The target was the sulfurtransferase TusA from Alphaproteobacteria.

Target sequence: MKDSVENYEIILDTSGTECPIPVLKARRLTSTLKDGTIVKIIATDPLAEADFQHYCSQSNYEYLSCHKQNGKIIIRYKFKNI

Starting antibody Fv, numbered sequentially along each chain: VH: QVQLQESGPGLVKPSETLSLTCTVSGFTDTDYNIHWVRQAPGKGLEWLGVIDTYGLADYNTPFTSRLTISVDTSKNQFSLKLSSVTAADTAVYYCARLNPFYQDHWGQGTLVTVSS VL: EIVLTQSPDFQSVTPKEKVTITCRASQSVRYLVHWYQQKPDQSPKLLIKHISELVSGIPSRFSGSGSGTDFTLTINSLEAEDAATYYCQQSTVDPMTFGQGTKLEIK

Computed backbone of the complex, before any changes:
Amino acid sequence: MKDSVENYEIILDTSGTECPIPVLKARRLTSTLKDGTIVKIIATDPLAEADFQHYCSQSNYEYLSCHKQNGKIIIRYKFKNI
Amino acid sequence: QVQLQESGPGLVKPSETLSLTCTVSGFTDTDYNIHWVRQAPGKGLEWLGVIDTYGLADYNTPFTSRLTISVDTSKNQFSLKLSSVTAADTAVYYCARLNPFYQDHWGQGTLVTVSS
Amino acid sequence: EIVLTQSPDFQSVTPKEKVTITCRASQSVRYLVHWYQQKPDQSPKLLIKHISELVSGIPSRFSGSGSGTDFTLTINSLEAEDAATYYCQQSTVDPMTFGQGTKLEIK
Repeated sequence: MKDSVENYEIILDTSGTECPIPVLKARRLTSTLKDGTIVKIIATDPLAEADFQHYCSQSNYEYLSCHKQNGKIIIRYKFKNI
Repeated sequence: QVQLQESGPGLVKPSETLSLTCTVSGFTDTDYNIHWVRQAPGKGLEWLGVIDTYGLADYNTPFTSRLTISVDTSKNQFSLKLSSVTAADTAVYYCARLNPFYQDHWGQGTLVTVSS
Repeated sequence: EIVLTQSPDFQSVTPKEKVTITCRASQSVRYLVHWYQQKPDQSPKLLIKHISELVSGIPSRFSGSGSGTDFTLTINSLEAEDAATYYCQQSTVDPMTFGQGTKLEIK
């Protein structure tokens, strides 16, 4: 379980940027990803949770979680290559 | 068929600004990334930066103070400007769409020589 | 930033032999590692994407493997047309980086 998640997790650090930059960086990343990849977003924009929930909804990606850690917002979602 | 073509002056004087244009055609989508890569004579490939069709650019660390990458989507043109050039900036400059799902597309490259 | 170190820098090889080129990353990377072929006066050409996925139209004698920090490009039966410089490239961590290249020549 844990090994398969770690094998497909890609980290995108968007710290220090604000809307719309974090989602734009995530969109740019998708051109390189395999289907089923877990994207871990590191963000400092307080709007990031809502922005990524919307982004995943509009893109049909599976939104997984959001939590705060050490002053950062950590979001995970699963990329799906339609 | 997708095509990318670099254009610009082949000779630039030291301390001046190197300016290149990448003209793209044959893309049917409006959401893609263009990368700039250079190769000094006899040397390896060096990634310079990337820009998307939204205008968001990122640069390789050594170039953050000298390099500007921009886009004019109405003309399907991507521009590179590198200021304060020296002989070390002599290279073949490529623009490329690097996308494993759509295959990579590279321009044929343009040699820029920095010389007095 | 991640430095990719290839080995060897240069190799002279006989046709039909097996050739192995290695790429070592300075930090652990995921699966965003790719291999390019470049012939003189030509643009780079993508051979292998995502460590081991052969690009459409590339001969099956090319293969890739590896994980973590150590990656390998293999040519199982070298042909004369394979004389070129080969680069590994990573896109896991910005900035994207290339290995320094491995030049293959035919004996």

Every structure and outcome described here was a computed prediction, and none was measured in a laboratory.

The first variant, heavy D58S/light R30G, was by the model's reckoning about as good a binder as the starting design. Heavy D58, in CDR-H2, had formed salt bridges with target K25 and R28, whereas serine offered only a hydrogen bond to R28. In CDR-L1, light R30 had bonded to the backbone of target E9 and rested against I10, and glycine hardly reached either. Neighbouring heavy-chain contacts also lapsed, while light T92 picked up target I10. The contacts did not explain why these losses cost so little. The starting design remained the current lead.

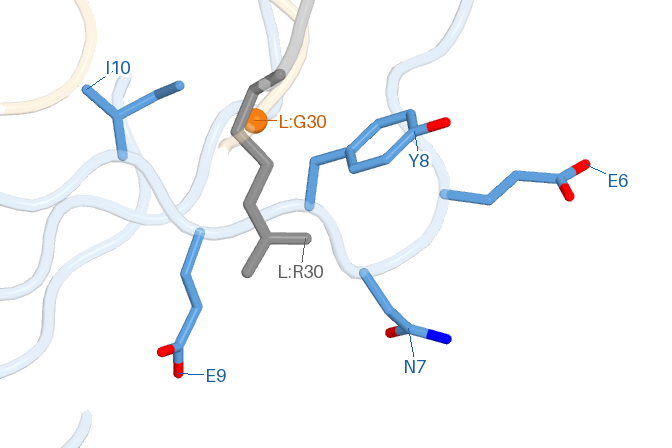
Light R30G is shown beside target E9 and I10, with the old side chain gray, the new residue orange and the target blue. Throughout, dashed lines are the polar contacts of just the one model drawn; the text counts only contacts that most of the models share.

For heavy D31E/light L32M, binding was expected to be weaker than the current lead's. Heavy D31, in CDR-H1, had paired with target R27, and light L32, in CDR-L1, had lain against target I10 and T32. The variant could not be placed reliably on the target. Both changes preserved chemical character while extending the side chain, which suggested that length or shape mattered at one or both sites.

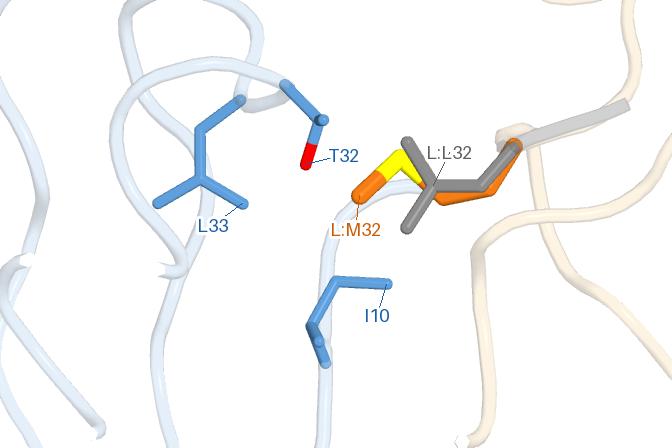
Light L32M is shown with target I10, T32 and L33.

When heavy P100T was applied, contact with the target was predicted to strengthen. The proline in CDR-H3 had simply leaned on target T32. Threonine made hydrogen bonds to the backbone of target S31, including one from its own backbone. Unlike proline, threonine has both an amide hydrogen and a hydroxyl to donate, which probably suited the exposed backbone near the end of this target helix. The variant became the current lead.

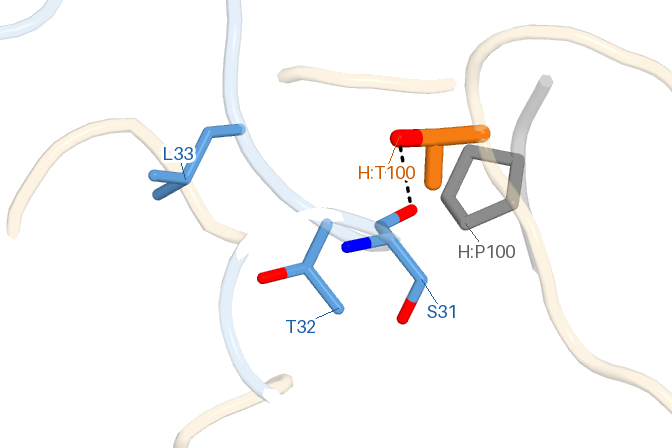
Heavy P100T is shown with target S31, T32 and L33.

By the model's reckoning, heavy L56D was a far weaker binder than the current lead. This CDR-H2 leucine had packed against target L24 while its backbone bonded to target R28. With aspartate, no dependable binding arrangement emerged. Although the target helix carried several positive charges, this spot apparently called for a nonpolar side chain to cover its leucine.

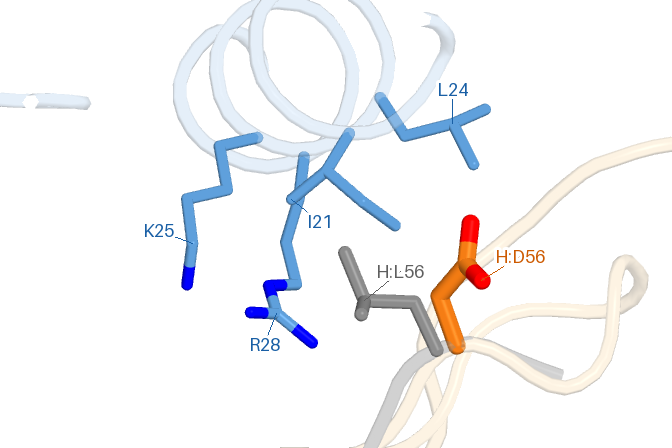
Heavy L56D is laid onto the earlier design's pose, beside target I21, L24, K25 and R28.

For light R30V/S91G, binding was expected to be stronger than the current lead's. Valine gave up the arginine's hydrogen bond to the backbone of target E9, but packed against Y8 as well as I10, and nearby light Y31 gained contact with target L33. In CDR-L3, glycine lost the serine's contact with target T32. Better nonpolar packing was a plausible cause, although the two changes were not separated here. Both were carried forward.

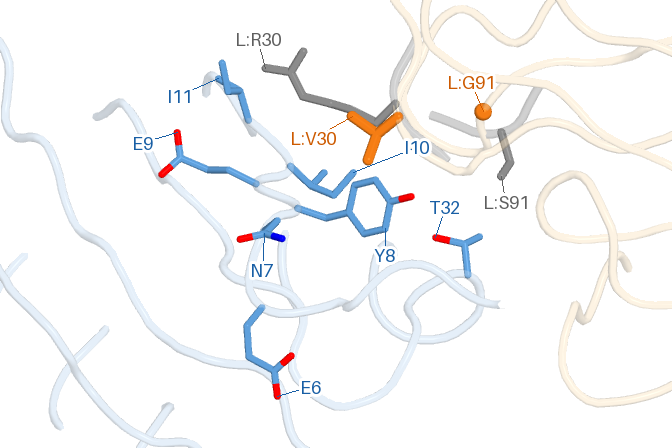
Light R30V/S91G is shown with target Y8, E9, I10 and T32.

With heavy D31A/light Y31W, the modelled hold on the target weakened greatly. Alanine could not keep the salt bridge from heavy D31 to target R27. Light Y31, in CDR-L1, had nestled among target Y8, L33, K34 and T37, bonding to T37 and the K34 backbone. Tryptophan is bulkier and lacks the hydroxyl, so it may have fitted poorly. No trustworthy pose was obtained, and either change could have been responsible.

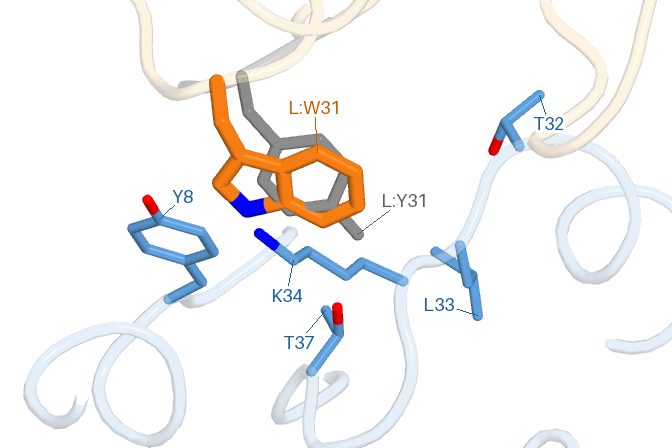
Light Y31W is shown among target Y8, L33, K34 and T37.

The model rated heavy V50A/A57L a weaker binder than the current lead. In CDR-H2, heavy V50 had supported target R28, which the smaller alanine scarcely reached, while heavy position 57 only grazed that arginine before and after. Heavy D52 gained a salt bridge to target R28, but heavy N33 lost both its packing and its hydrogen bond there. The added charge pair seemingly could not make up for a looser fit around the arginine.

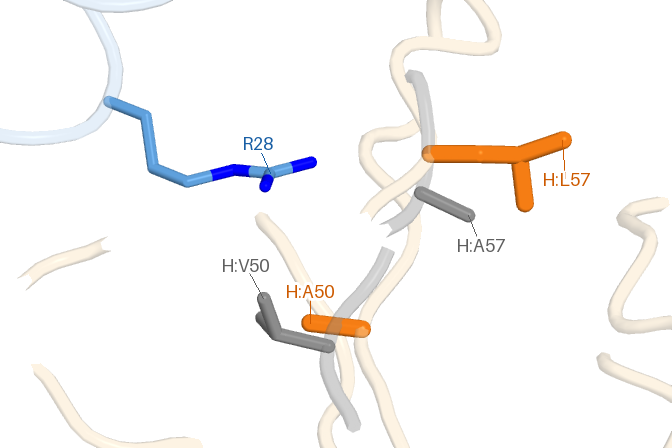
Heavy V50A/A57L is shown around target R28.

For heavy V50Y/light Y31A, binding was expected to be far weaker than the current lead's. One change put a large ring where valine had met target R28. The other removed the ring and hydroxyl with which light Y31 had engaged target Y8, L33, K34 and T37. The prediction settled on no convincing complex, so crowding at the first site and a cavity at the second remained only possible explanations.

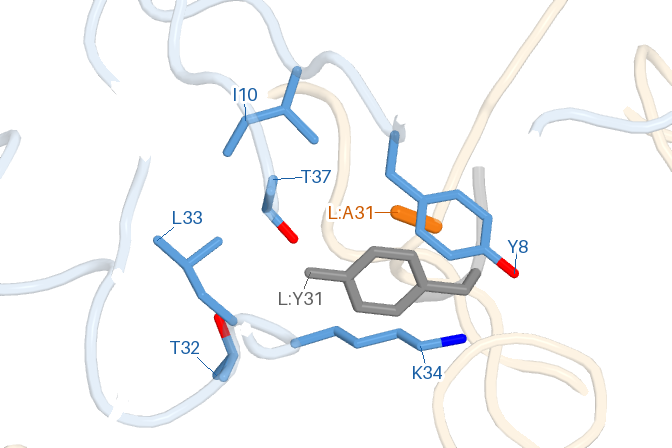
Light Y31A is shown with target Y8, I10, K34 and T37.

When heavy F101Y/light Y31E was applied, binding was predicted to weaken. In CDR-H3, heavy F101 had touched only target N81, whereas tyrosine also packed along S31 to L33 and bonded to the backbone of L33, K34 and D35. Light E31 kept the hydrogen bonds to target K34 and T37 but lost Y8 and L33, and light V30 slipped off target I10. The loss of packing around CDR-L1 may have outweighed the new heavy-chain contacts.

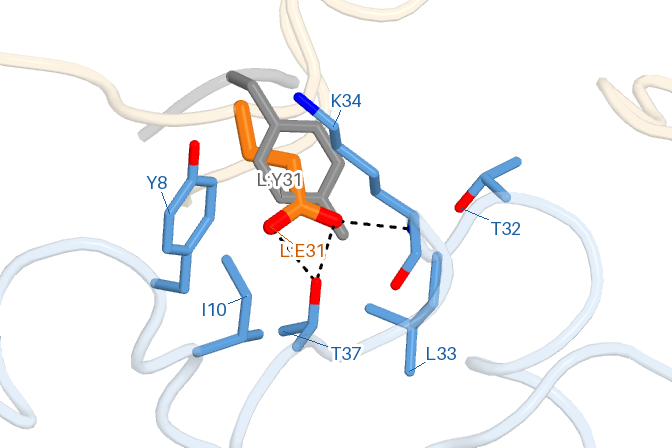
Light Y31E is shown with target Y8, L33, K34 and T37.

By the model's reckoning, heavy A57W/N99Q bound more weakly than the current lead. Old and new residues alike lay at the fringe of the interface, heavy 57 near target R28 and heavy 99, in CDR-H3, near target S31. The only contact lost was between heavy V50 and target R28. This hinted at an indirect disturbance, but the contacts explained little more.

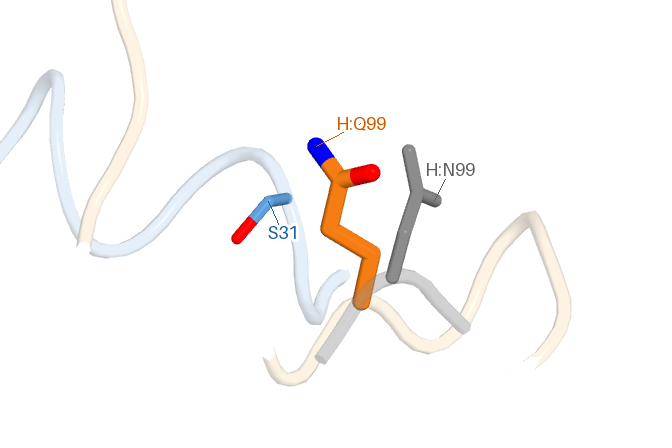
Heavy N99Q is shown beside target S31.

For heavy N33W/light H50Q, expected binding fell below the current lead's. Tryptophan in CDR-H1 lay against target R28 and S31 but lacked the asparagine's hydrogen bond to the R28 backbone. Glutamine in CDR-L2 reproduced the histidine's bond to the backbone of target T32 and its packing against K34. Light T92 and V93 gained contacts, but heavy V50 left target R28, heavy L56 left target L24, and light E53 lost its salt bridge to target K34. The bulky indole may have shifted the whole interface.

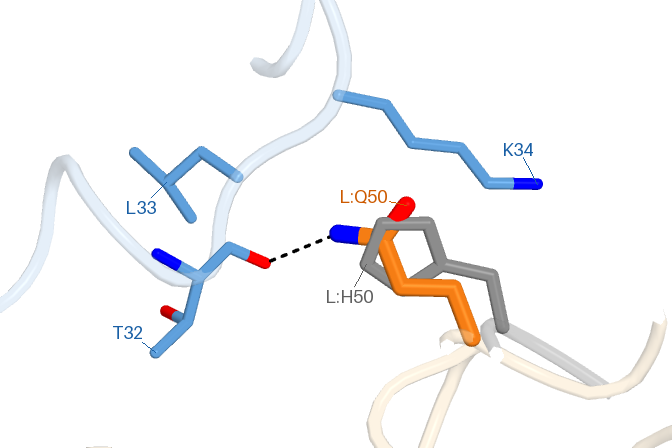
Light H50Q is shown with target T32, L33 and K34.

With heavy F101R/light V33L, contact with the target was predicted to strengthen. Where phenylalanine had met only target N81, arginine hydrogen-bonded to N81 and the T30 backbone and packed against L33 and F79. Its long stem and polar tip appeared well matched to this mixed surface. Light position 33, in CDR-L1, made no lasting target contact as either residue, though an indirect contribution could not be excluded. Both changes entered the current lead.

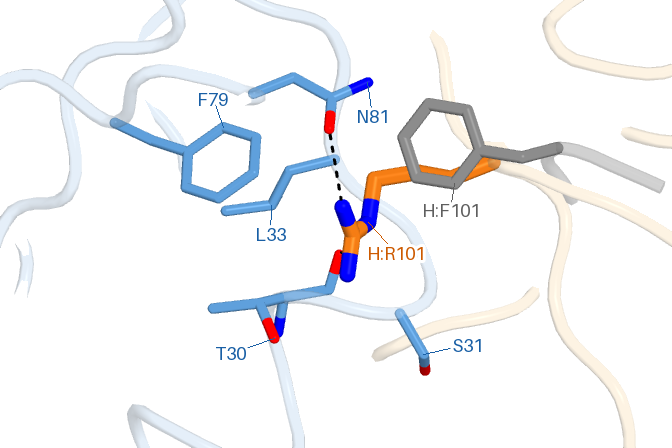
Heavy F101R is shown with target T30, L33, F79 and N81.

The model judged light G91S/T92V a stronger binder than the current lead. Neither CDR-L3 position had been in steady contact with the target. The restored serine now packed against and hydrogen-bonded to target T32, and valine met target I10, pairing polar with polar and nonpolar with nonpolar. Heavy R101 moved its bond from the backbone of target T30 to the side chain and added packing against S31 and N81, while light Y31 lost target L33. This variant became the current lead.

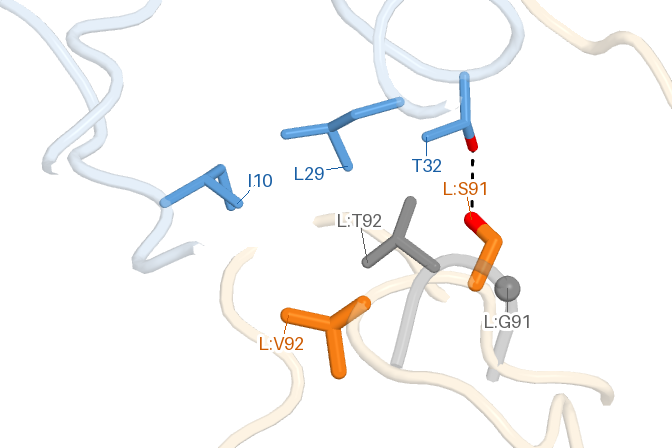
Light G91S/T92V is shown with target I10, L29 and T32.

For light S91G alone, binding was expected to be weaker than the current lead's. Glycine abandoned both interactions with target T32, and heavy R101 returned to the backbone of target T30 and stopped packing against N81. This single change showed that serine helped in this setting, so it was retained. It also suggested that the earlier gain from light R30V/S91G had come from the valine.

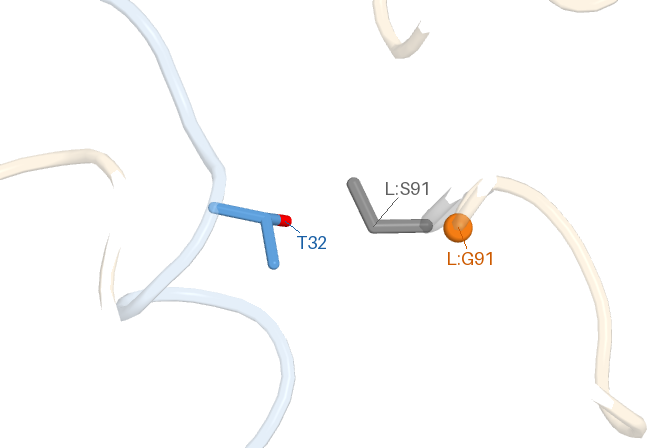
Light S91G is shown beside target T32.

When light H50D/S91V was applied, the computed hold on the target weakened. Aspartate still lay against target K34 but formed no salt bridge, and it lost the histidine's bond to the backbone of target T32. Valine still touched that threonine but had no hydroxyl to bond with it. Heavy T100 also lost its bond to the target T32 backbone, and heavy R101 lost contacts with target T30 and N81. The thinning of this hydrogen-bond network was the likely cause.

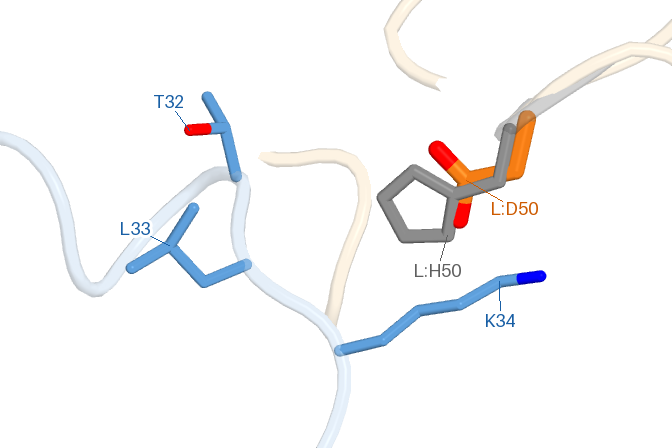
Light H50D is shown with target T32, L33 and K34.

The best design overall carried heavy P100T/F101R and light R30V/V33L/T92V, with serine at light 91 as at the start. It was predicted to bind far better than the starting design, through a confidently modelled interface.

Final sequence: VH: QVQLQESGPGLVKPSETLSLTCTVSGFTDTDYNIHWVRQAPGKGLEWLGVIDTYGLADYNTPFTSRLTISVDTSKNQFSLKLSSVTAADTAVYYCARLNTRYQDHWGQGTLVTVSS VL: EIVLTQSPDFQSVTPKEKVTITCRASQSVVYLLHWYQQKPDQSPKLLIKHISELVSGIPSRFSGSGSGTDFTLTINSLEAEDAATYYCQQSVVDPMTFGQGTKLEIK

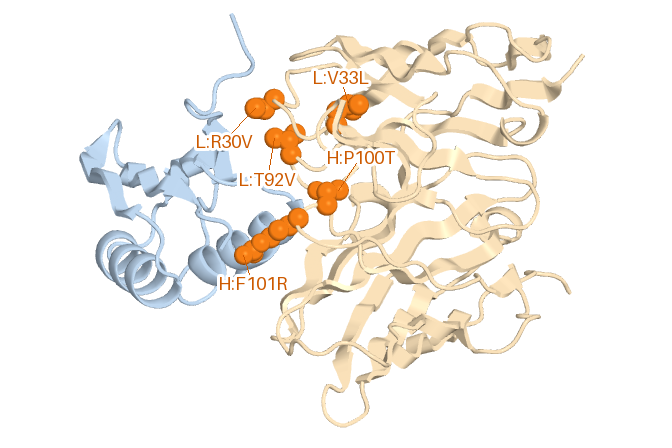
The whole final complex is shown with the target pale blue, the binder pale orange and the side chains that differ from the start as orange spheres.

Along the target's basic helix, the predictions favored acidic side chains combined with close packing. Heavy D31 paired with target R27, heavy D58 with target K25, and heavy D52, heavy D58 and light D94 with target R28, although serine was tolerated at heavy 58 in one paired change. Heavy N33 and V50 fitted around target R28, and heavy Y54 and L56 covered target L24. Around target T30 to T32, the preference was for hydrogen-bonding residues, namely heavy T100 and R101 and light H50 and S91. The patch at target Y8 and I10 suited nonpolar light V30, L32 and V92, with light Y31 supplying both a ring and hydrogen bonds to target K34 and T37.

The clearest things to avoid, each tested alone, were aspartate at heavy 56, proline at heavy 100 and glycine at light 91. On the less certain evidence of paired changes, the predictions also disfavored replacing light Y31 or heavy D31, or altering the size of the side chains that surrounded target R28.